# Nanobody design against a bacterial Pleckstrin homology domain protein

The target was a bacterial Pleckstrin homology domain-containing protein from Lactobacillaceae.

Target sequence: MYNQITITPTELIVSPAGLDRLWAMKGAIRVPWRHVTGIFRDQGAFEERKGFRLPGTAIPGLYYAGSFFYDGQRRFYNVRRNSPIVVITLINEGYDRLILSVENPATVIERVTGHLLNEA

Starting nanobody (VHH), numbered sequentially along the chain: QVQLVESGGGLVQAGGSLRLSCAASGFTSSIYDMNWFRRAPGKEREFVAAIRWSDDSTFYTDSVQGRFTISRDHAKNTVSLQMNSLRPEDTAVYYCAALAVTPDSVIYYWGQGTRVTVSA

Predicted structure:
């Protein structure tokens, strides 16, 4: 299961995939474009240090789903082993980063790039 | 990968002027825009000004149009923000930001900020 990223004229919308219980607690994450500060591909993110695990985080061995606190930042992971991973960076939101497995990272990055360059 | 160092902040009387400077280093060849953002006490970080690295086109938020001027020194990879006719409402931490673009990423890199205080 891959996270679904929806591009609208006003918002970036992330519909996390994963266990129904964890997903239901988080819902879709909606971010106005002025709060999106970047996106990049990061295949090392599954193995990276994630910091302090926060309540509601699931780590069943093959994925990370939930919130972490690291280096003064709150980060949302929903990543699977051996999957394409993007990192979305944010300001003025409850998370500083969203770290997500996505099916087509090049397509997502291209579409987000188009929005960020047009907002300038 | 891009390092940014701001300078020039300080205390100034309303109606006065300040000039902020920002030096960029590291992988600066990917810079698309250089920007200034600010965060007033109790407020969100907001866009102030940008300069397009390719053609020196400039962009300003409405509240600073006509009072602030962004400029760059091509030889030194520096950007400046000339702030004239300062008002108490301009009091904020000012952040230099580089918007960097590659085929695989679009991301803002941030400086640590420089404090500007405008007294009545």
């Amino acid at each position: 299961m891959y996270n679904q990223i929806t591009i609208t004229p006003t918002e970036l919308i992330v519909s996390p995939a994963g266990l129904d219980r964890l997903w239901a607690m988080k819902g879709a994450i909606r971010v106005p474009w002025r709060h999106v500060t970047g996106i990049f591909r990061d295949q090392g993110a599954f193995e990276e240090r994630k910091g302090f695990r926060l309540p509601g985080t699931a780590i069943p061995g093959l994925y990370y789903a939930g919130s972490f606190f690291y280096d003064g930042q709150r980060r949302f992971y929903n990543v699977r082993r051996n999957s394409p991973i993007v990192v979305i960076t944010l300001i003025n939101e409850g998370y500083d980063r969203l770290i997500l497995s996505v099916e087509n990272p090049a397509t997502v990055i291209e579409r987000v790039t188009g929005h960020l360059l047009n907002e300038a | 990968q891009v390092q940014l160092v701001e300078s020039g902040g300080g205390l100034v009387q309303a109606g006065g002027s300040l000039r902020l400077s920002c030096a960029a280093s590291g992988f600066t060849s990917s810079i698309y825009d250089m920007n200034w953002f600010r965060r007033a006490p109790g407020k969100e970080r907001e866009f102030v000004a940008a300069i397009r690295w390719s053609d020196d086109s400039t962009f300003y938020t409405d509240s600073v149009q006509g009072r602030f001027t962004i400029s760059r020194d091509h030889a030194k990879n520096t950007v400046s923000l000339q702030m004239n006719s300062l008002r108490p409402e301009d009091t904020a931490v000012y952040y230099c930001a580089a918007l960097a673009v590659t085929p695989d990423s679009v991301i803002y890199y941030w400086g640590q900020g420089t404090r500007v205080t405008v007294s009545a």

All structures and binding outcomes here were predicted by computer, and none was measured.

## 1. Y32->F/L99->K/Y108->F

Benchmarked against the starting design, the Y32->F/L99->K/Y108->F variant ranked higher for predicted binding and became the reference, the design on which further changes were made. In CDR3, L99 had only grazed target L117, whereas K99 hydrogen-bonded to the backbone of target L116. Lysine may suit this helix end, where carbonyls tend to be exposed.

F32 in CDR1 still packed against target L117, and F108 in CDR3 against target T37, though without the earlier backbone hydrogen bond. Elsewhere, binder V101 and W110 gained packing on target L117 and I91 respectively, while binder E44 lost its bond to target H35. No single change could be credited.

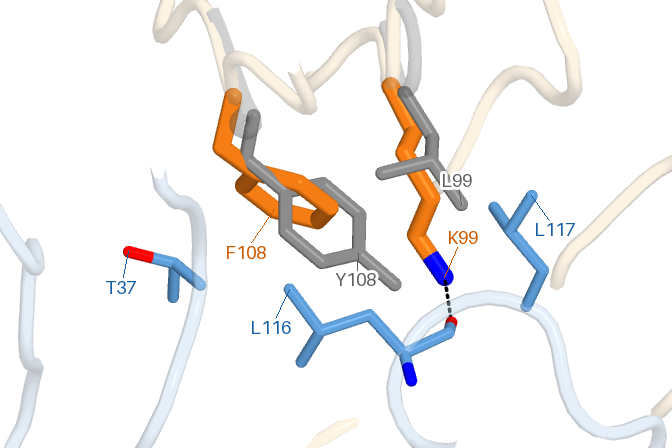
L99->K and Y108->F beside target T37, L116 and L117, with old side chains gray, new ones orange and target residues blue. Throughout, dashed lines are the polar contacts of just the one model drawn; only those that persist from model to model count as bonds in the text.

## 2. F32->L/F108->S

For F32->L/F108->S, the predicted call was sharply reduced binding, so variant 1 remained the reference. L32 lay against target L116 and L117, and S108 hydrogen-bonded to the backbone of target T37. However, the pose shifted, binder K99 lost its bond to target L116, and binder V101 left target L117. The two aromatic rings may have helped seat the nanobody.

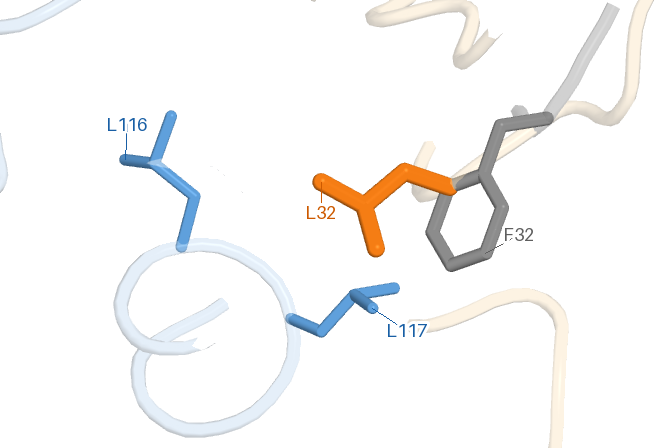
F32->L beside target L116 and L117.

## 3. R52->N/D104->L/F108->H

The status of R52->N/D104->L/F108->H was greatly diminished predicted affinity versus the reference, and it was dropped. In the reference, R52 in CDR2 brushed target E119, D104 in CDR3 skimmed target I39, F40, R41 and I109, and F108 rested on target T37. The variant could not be placed reliably, so there were no new contacts to explain the loss.

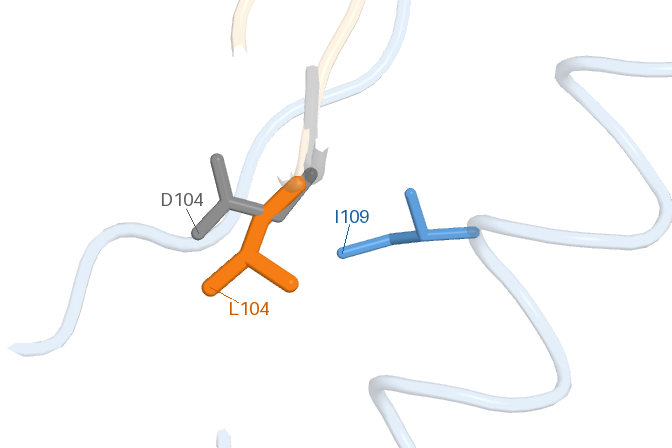
D104->L near target I109, with the variant overlaid on the reference pose.

## 4. M34->I/I107->R

In terms of predicted binding, M34->I/I107->R was an improvement over the reference, and both changes were carried forward. Binder position 34, in CDR1, had no consistent target contact before or after. R107 in CDR3 packed against target F40, as isoleucine had. Arginine can lay its long chain and flat charged group along an aromatic ring, and residue 34 usually points into the nanobody core, but the unchanged contacts did not explain the gain.

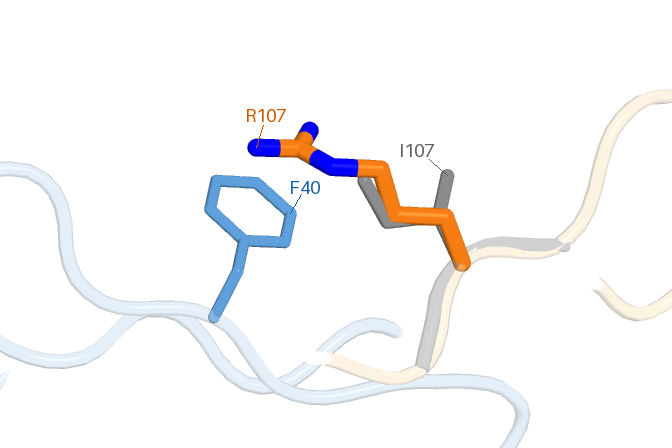
I107->R beside target F40.

## 5. K99->F/V106->I

K99->F/V106->I in the binder was predicted to weaken binding severely, leaving variant 4 as the reference. No dependable pose emerged. A phenylalanine side chain cannot donate the hydrogen bond that K99 made to target L116. Binder V106 had fitted against target G38, T113 and L116 while pairing its backbone with target I39. Isoleucine added bulk there, but losing the lysine was the more drastic chemical change.

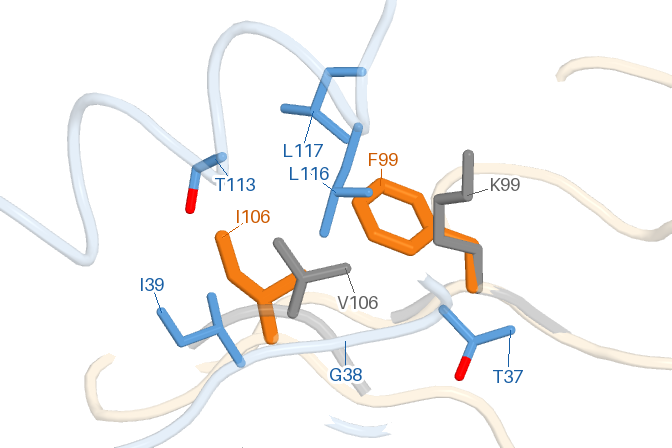
K99->F and V106->I overlaid on the reference pose, with target T37, G38, I39, T113, L116 and L117.

## 6. D33->S/R52->K

The computed binding verdict on D33->S/R52->K was an improvement, and this variant became the reference. S33 in CDR1 lightly touched target A120, where D33 had made no lasting contact, and binder position 52 had no steady partner before or after.

The clearer difference was indirect: binder K99 gained hydrogen bonds to the backbone of target E119 and A120. Removing a negative charge may have let this acidic tail approach, although the two changes were not tested separately.

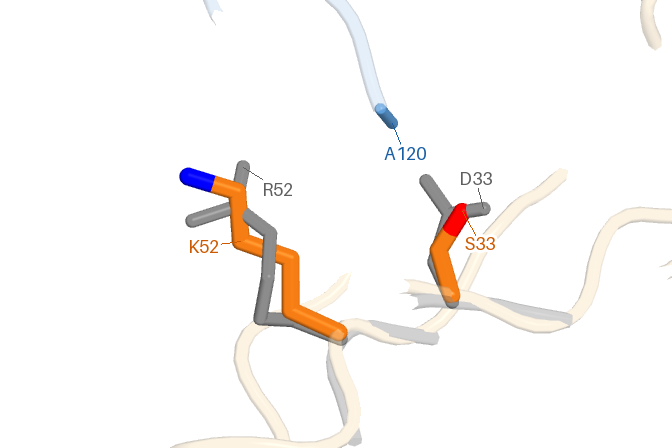
D33->S and R52->K with target A120.

## 7. D104->N/S105->N/R107->S

Set against the reference, D104->N/S105->N/R107->S ranked far lower for predicted binding and was discarded. N104 stayed at the fringe of the interface, and N105 packed on target F40 as serine had. S107 only grazed target T37, G38 and F40, where arginine had lain against the F40 ring. Poorer coverage of that ring was one plausible cost.

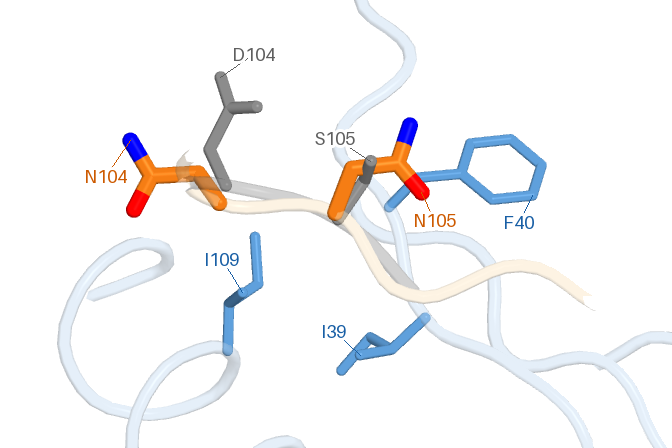
D104->N and S105->N beside target I39, F40 and I109.

## 8. F59->S/D104->N/F108->G

The prediction for F59->S/D104->N/F108->G was reduced binding, and variant 6 stayed the reference. F59 in CDR2 had packed against target A120, a contact that serine did not keep. G108, with no side chain, only brushed target T37, while N104 kept the light contacts of aspartate. Losing two aromatic packing surfaces probably accounted for the decline.

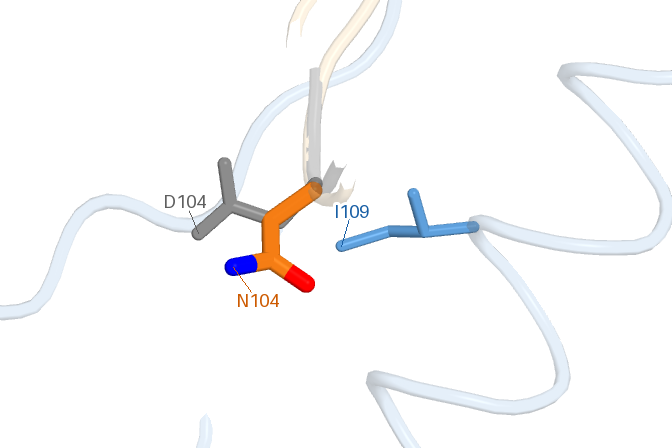
D104->N near target I109.

## 9. S33->G/D104->G/S105->G

With S33->G/D104->G/S105->G, modelled affinity was much diminished versus the reference, which was retained. G104 gained a backbone hydrogen bond with target R41, and binder N35 and F47 picked up contacts with target A120 as position 33 lost its own. However, G105 scarcely reached target F40, and binder V106 no longer packed on target G38. Thinner packing and a more flexible CDR3 may have outweighed the new bonds.

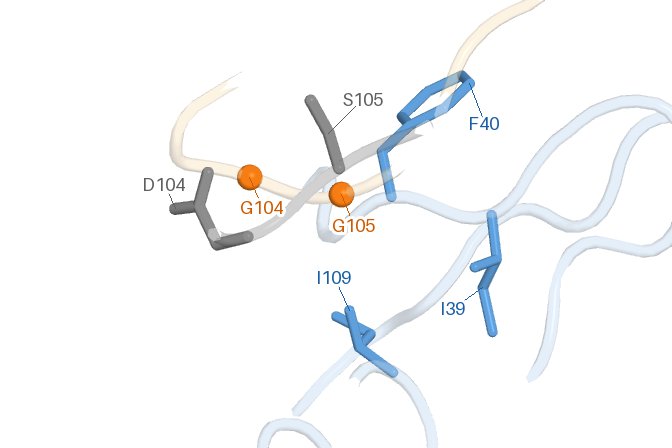
D104->G and S105->G beside target I39, F40 and I109.

## 10. F32->Y/K99->W

In terms of expected binding, F32->Y/K99->W was a large step backward from the reference and was not kept. F32 had packed on target L117, and K99 had bonded to the backbone of target L116, E119 and A120. The variant had no reliable pose. Bulky, neutral tryptophan was unlikely to reproduce those bonds, though the added hydroxyl at binder position 32 may also have mattered.

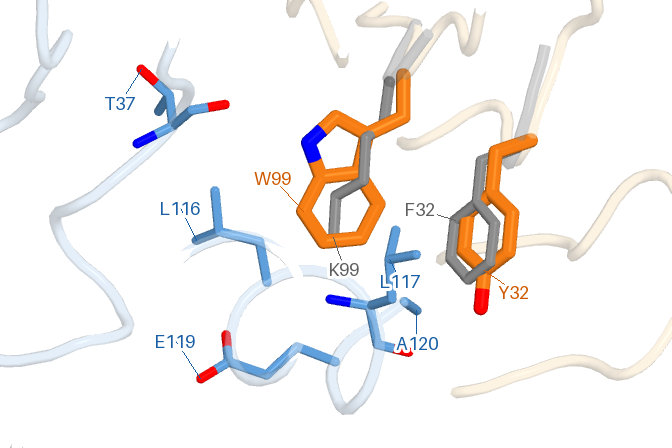
F32->Y and K99->W overlaid on the reference pose, with target T37, L116, L117, E119 and A120.

## 11. S33->D/K99->R/F108->Y

S33->D/K99->R/F108->Y in the binder greatly weakened modelled binding and was set aside. R99 kept the backbone bond to target L116 but not those to E119 and A120. D33 lost the light touch on target A120, and Y108 still packed on target T37. Even with a positive charge at 99, the bonds to the tail disappeared, perhaps through arginine's different shape or repulsion from the restored aspartate.

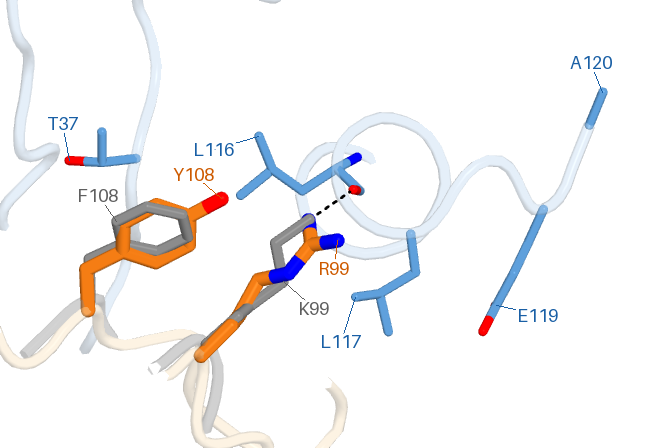
K99->R and F108->Y beside target T37, L116, L117, E119 and A120.

## 12. F32->W/S105->N/F108->Y

The verdict on F32->W/S105->N/F108->Y was far worse predicted binding, so the reference stood. Each position kept its partner: W32 on target L117, N105 on target F40 and Y108 on target T37. The contacts therefore did not explain the loss. All three replacements were larger and may have fitted less well.

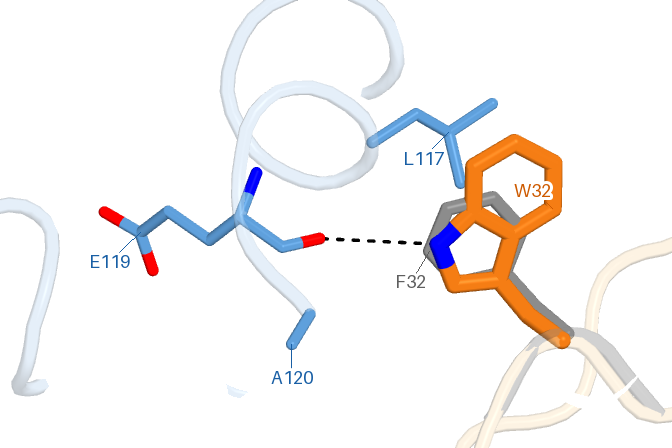
F32->W beside target L117, E119 and A120.

## 13. K99->I/R107->V/F108->S

Compared with the reference, K99->I/R107->V/F108->S ranked far lower for computed binding and was dropped. Its placement on the target was uncertain. Isoleucine removed the amine that had bonded to target L116, E119 and A120, while valine and serine shortened the side chains that had covered target F40 and T37. Several supports were probably weakened at once.

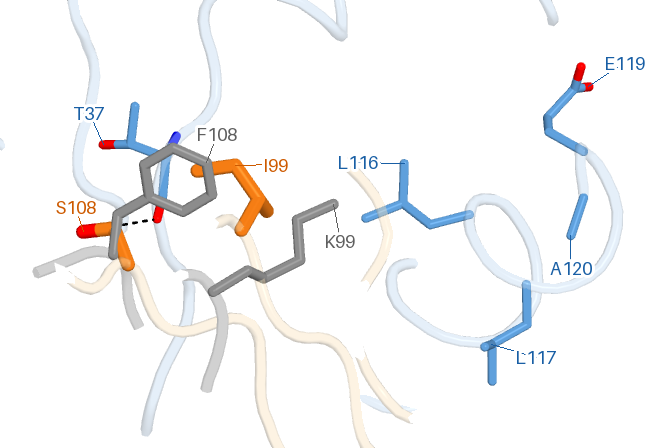
K99->I and F108->S with target T37, L116, L117, E119 and A120.

## 14. D104->L/F108->Y

For D104->L/F108->Y, the predicted call was strongly reduced binding, and neither change was kept. L104 skimmed target I39, F40, R41 and I109 just as aspartate had, and Y108 stayed on target T37. The contacts offered no explanation, though leucine gave up any attraction to target R41 and tyrosine added a hydroxyl that could be costly to bury.

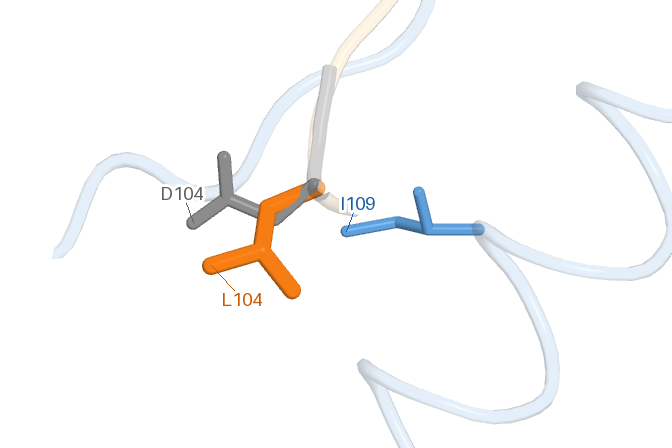
D104->L near target I109.

## 15. V106->I/F108->L

The status of V106->I/F108->L was diminished predicted affinity, leaving the reference unchanged. I106 kept valine's packing and its backbone bond with target I39, and also reached target L117. L108 still lay on target T37, but binder K99 lost its bond to target E119. Isoleucine could thus be accommodated, although the pair of changes may have disturbed the fit at the target's tail.

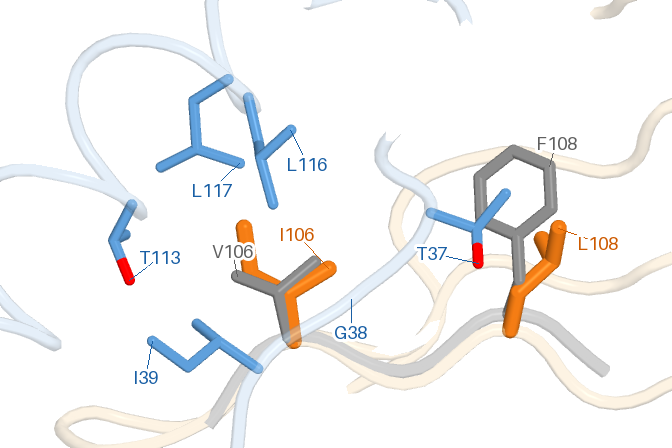
V106->I and F108->L beside target T37, G38, I39, T113, L116 and L117.

## 16. D104->P/V106->M

For modelled binding, D104->P/V106->M was a major step backward from the reference and was rejected. No trustworthy pose was obtained. V106 had sat between the target strand at G38 and I39 and the target helix at T113 and L116. Methionine may have been too long for that space, and proline, replacing the lightly engaged D104, may have bent CDR3 away from its strand pairing.

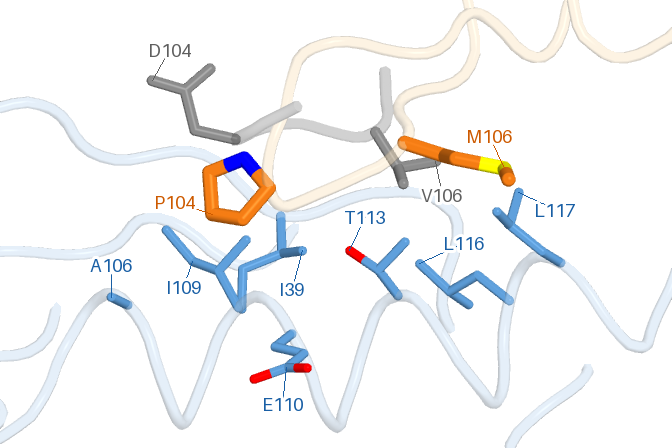
D104->P and V106->M overlaid on the reference pose, with target residues including I39, I109, T113 and L116.

## 17. F32->Y/S105->G/F108->W

F32->Y/S105->G/F108->W in the binder was predicted to weaken binding greatly and was not carried forward. Y32 and W108 kept their packing and added hydrogen bonds to the backbone of target L117 and T37 respectively. Binder D104 also gained a backbone bond with target R41. As in variant 9, however, G105 made only faint contact with target F40, and lost packing or added flexibility may have outweighed the extra bonds.

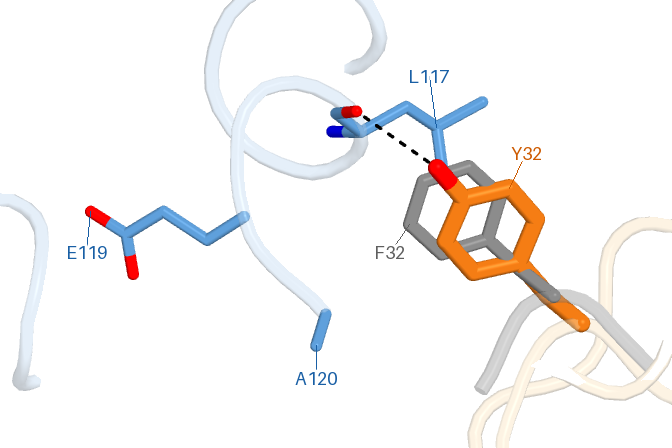
F32->Y beside target L117, E119 and A120.

## 18. V101->F/F108->N

The computed verdict on V101->F/F108->N was much worse binding, and the reference held. In CDR3, V101 had packed on target L117 and F108 on target T37, but neither replacement found a steady partner. The nanobody moved, and its framework F37 lost contact with target I91. Crowding at 101, lost hydrophobic surface at 108, or both could have displaced it.

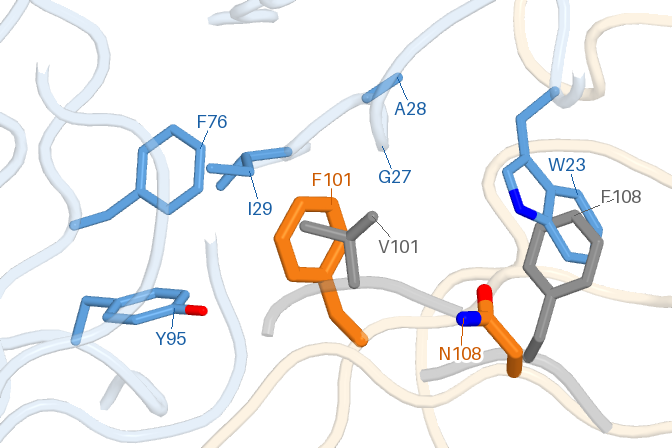
V101->F and F108->N, with the reference binder overlaid on the new pose near target W23, G27, A28, I29, F76 and Y95.

## 19. K99->L/F108->Y

Benchmarked against the reference, K99->L/F108->Y ranked far lower for predicted binding and was discarded. It restored two starting residues and yielded no reliable pose. Leucine could not supply lysine's bonds to target L116, E119 and A120, and tyrosine added a hydroxyl to the ring that had rested on target T37. This supported K99 and F108 as a pair without separating their contributions.

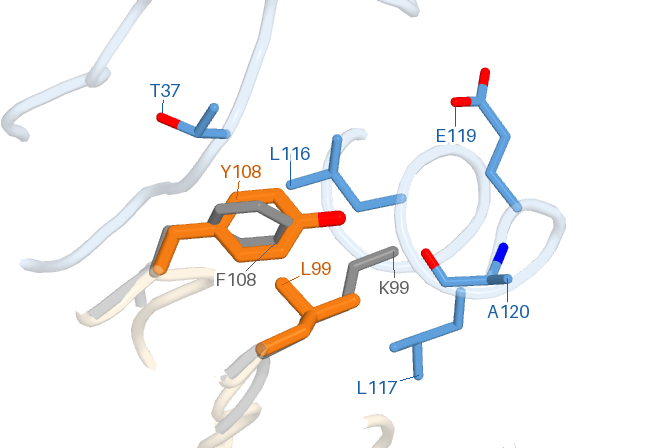
K99->L and F108->Y overlaid on the reference pose, with target T37, L116, L117, E119 and A120.

## Final design

The best design was variant 6, carrying Y32->F/D33->S/M34->I/R52->K/L99->K/I107->R/Y108->F. It ranked far above the start for predicted binding, and its interface was modelled with confidence.

Final sequence: QVQLVESGGGLVQAGGSLRLSCAASGFTSSIFSINWFRRAPGKEREFVAAIKWSDDSTFYTDSVQGRFTISRDHAKNTVSLQMNSLRPEDTAVYYCAAKAVTPDSVRFYWGQGTRVTVSA

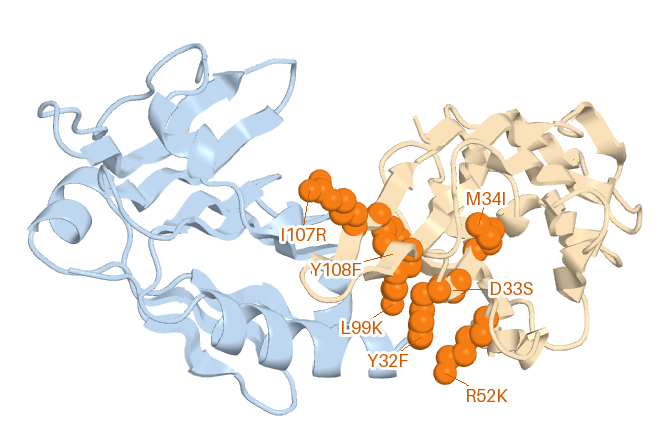
The final complex, with the target pale blue, the binder pale orange and side chains that differ from the start as orange spheres.

## What the target wanted from a binder

The predictions favored a CDR3 that paired with the target strand around I39 while engaging the last helix and tail. Valine at binder position 106 fitted between strand and helix. Lysine at 99 bonded to the backbone of target L116, E119 and A120, most fully with neutral S33 and K52 also in the binder.

Around these, the favored binder side chains were phenylalanine at 32 and valine at 101 on target L117, serine at 105 and arginine at 107 on target F40, and phenylalanine at 108 on target T37. Binder F59 covered target A120, while framework F37, E44, R45 and W110 met the target loop at I91 and N92.

The predictions argued against replacing binder K99, F108 or even the lightly contacting D104, enlarging F32, V101 or V106, and putting glycine into CDR3. Extra hydrogen bonds did not rescue variants that lost packing. Because every variant combined changes, these preferences for single positions remained inferences.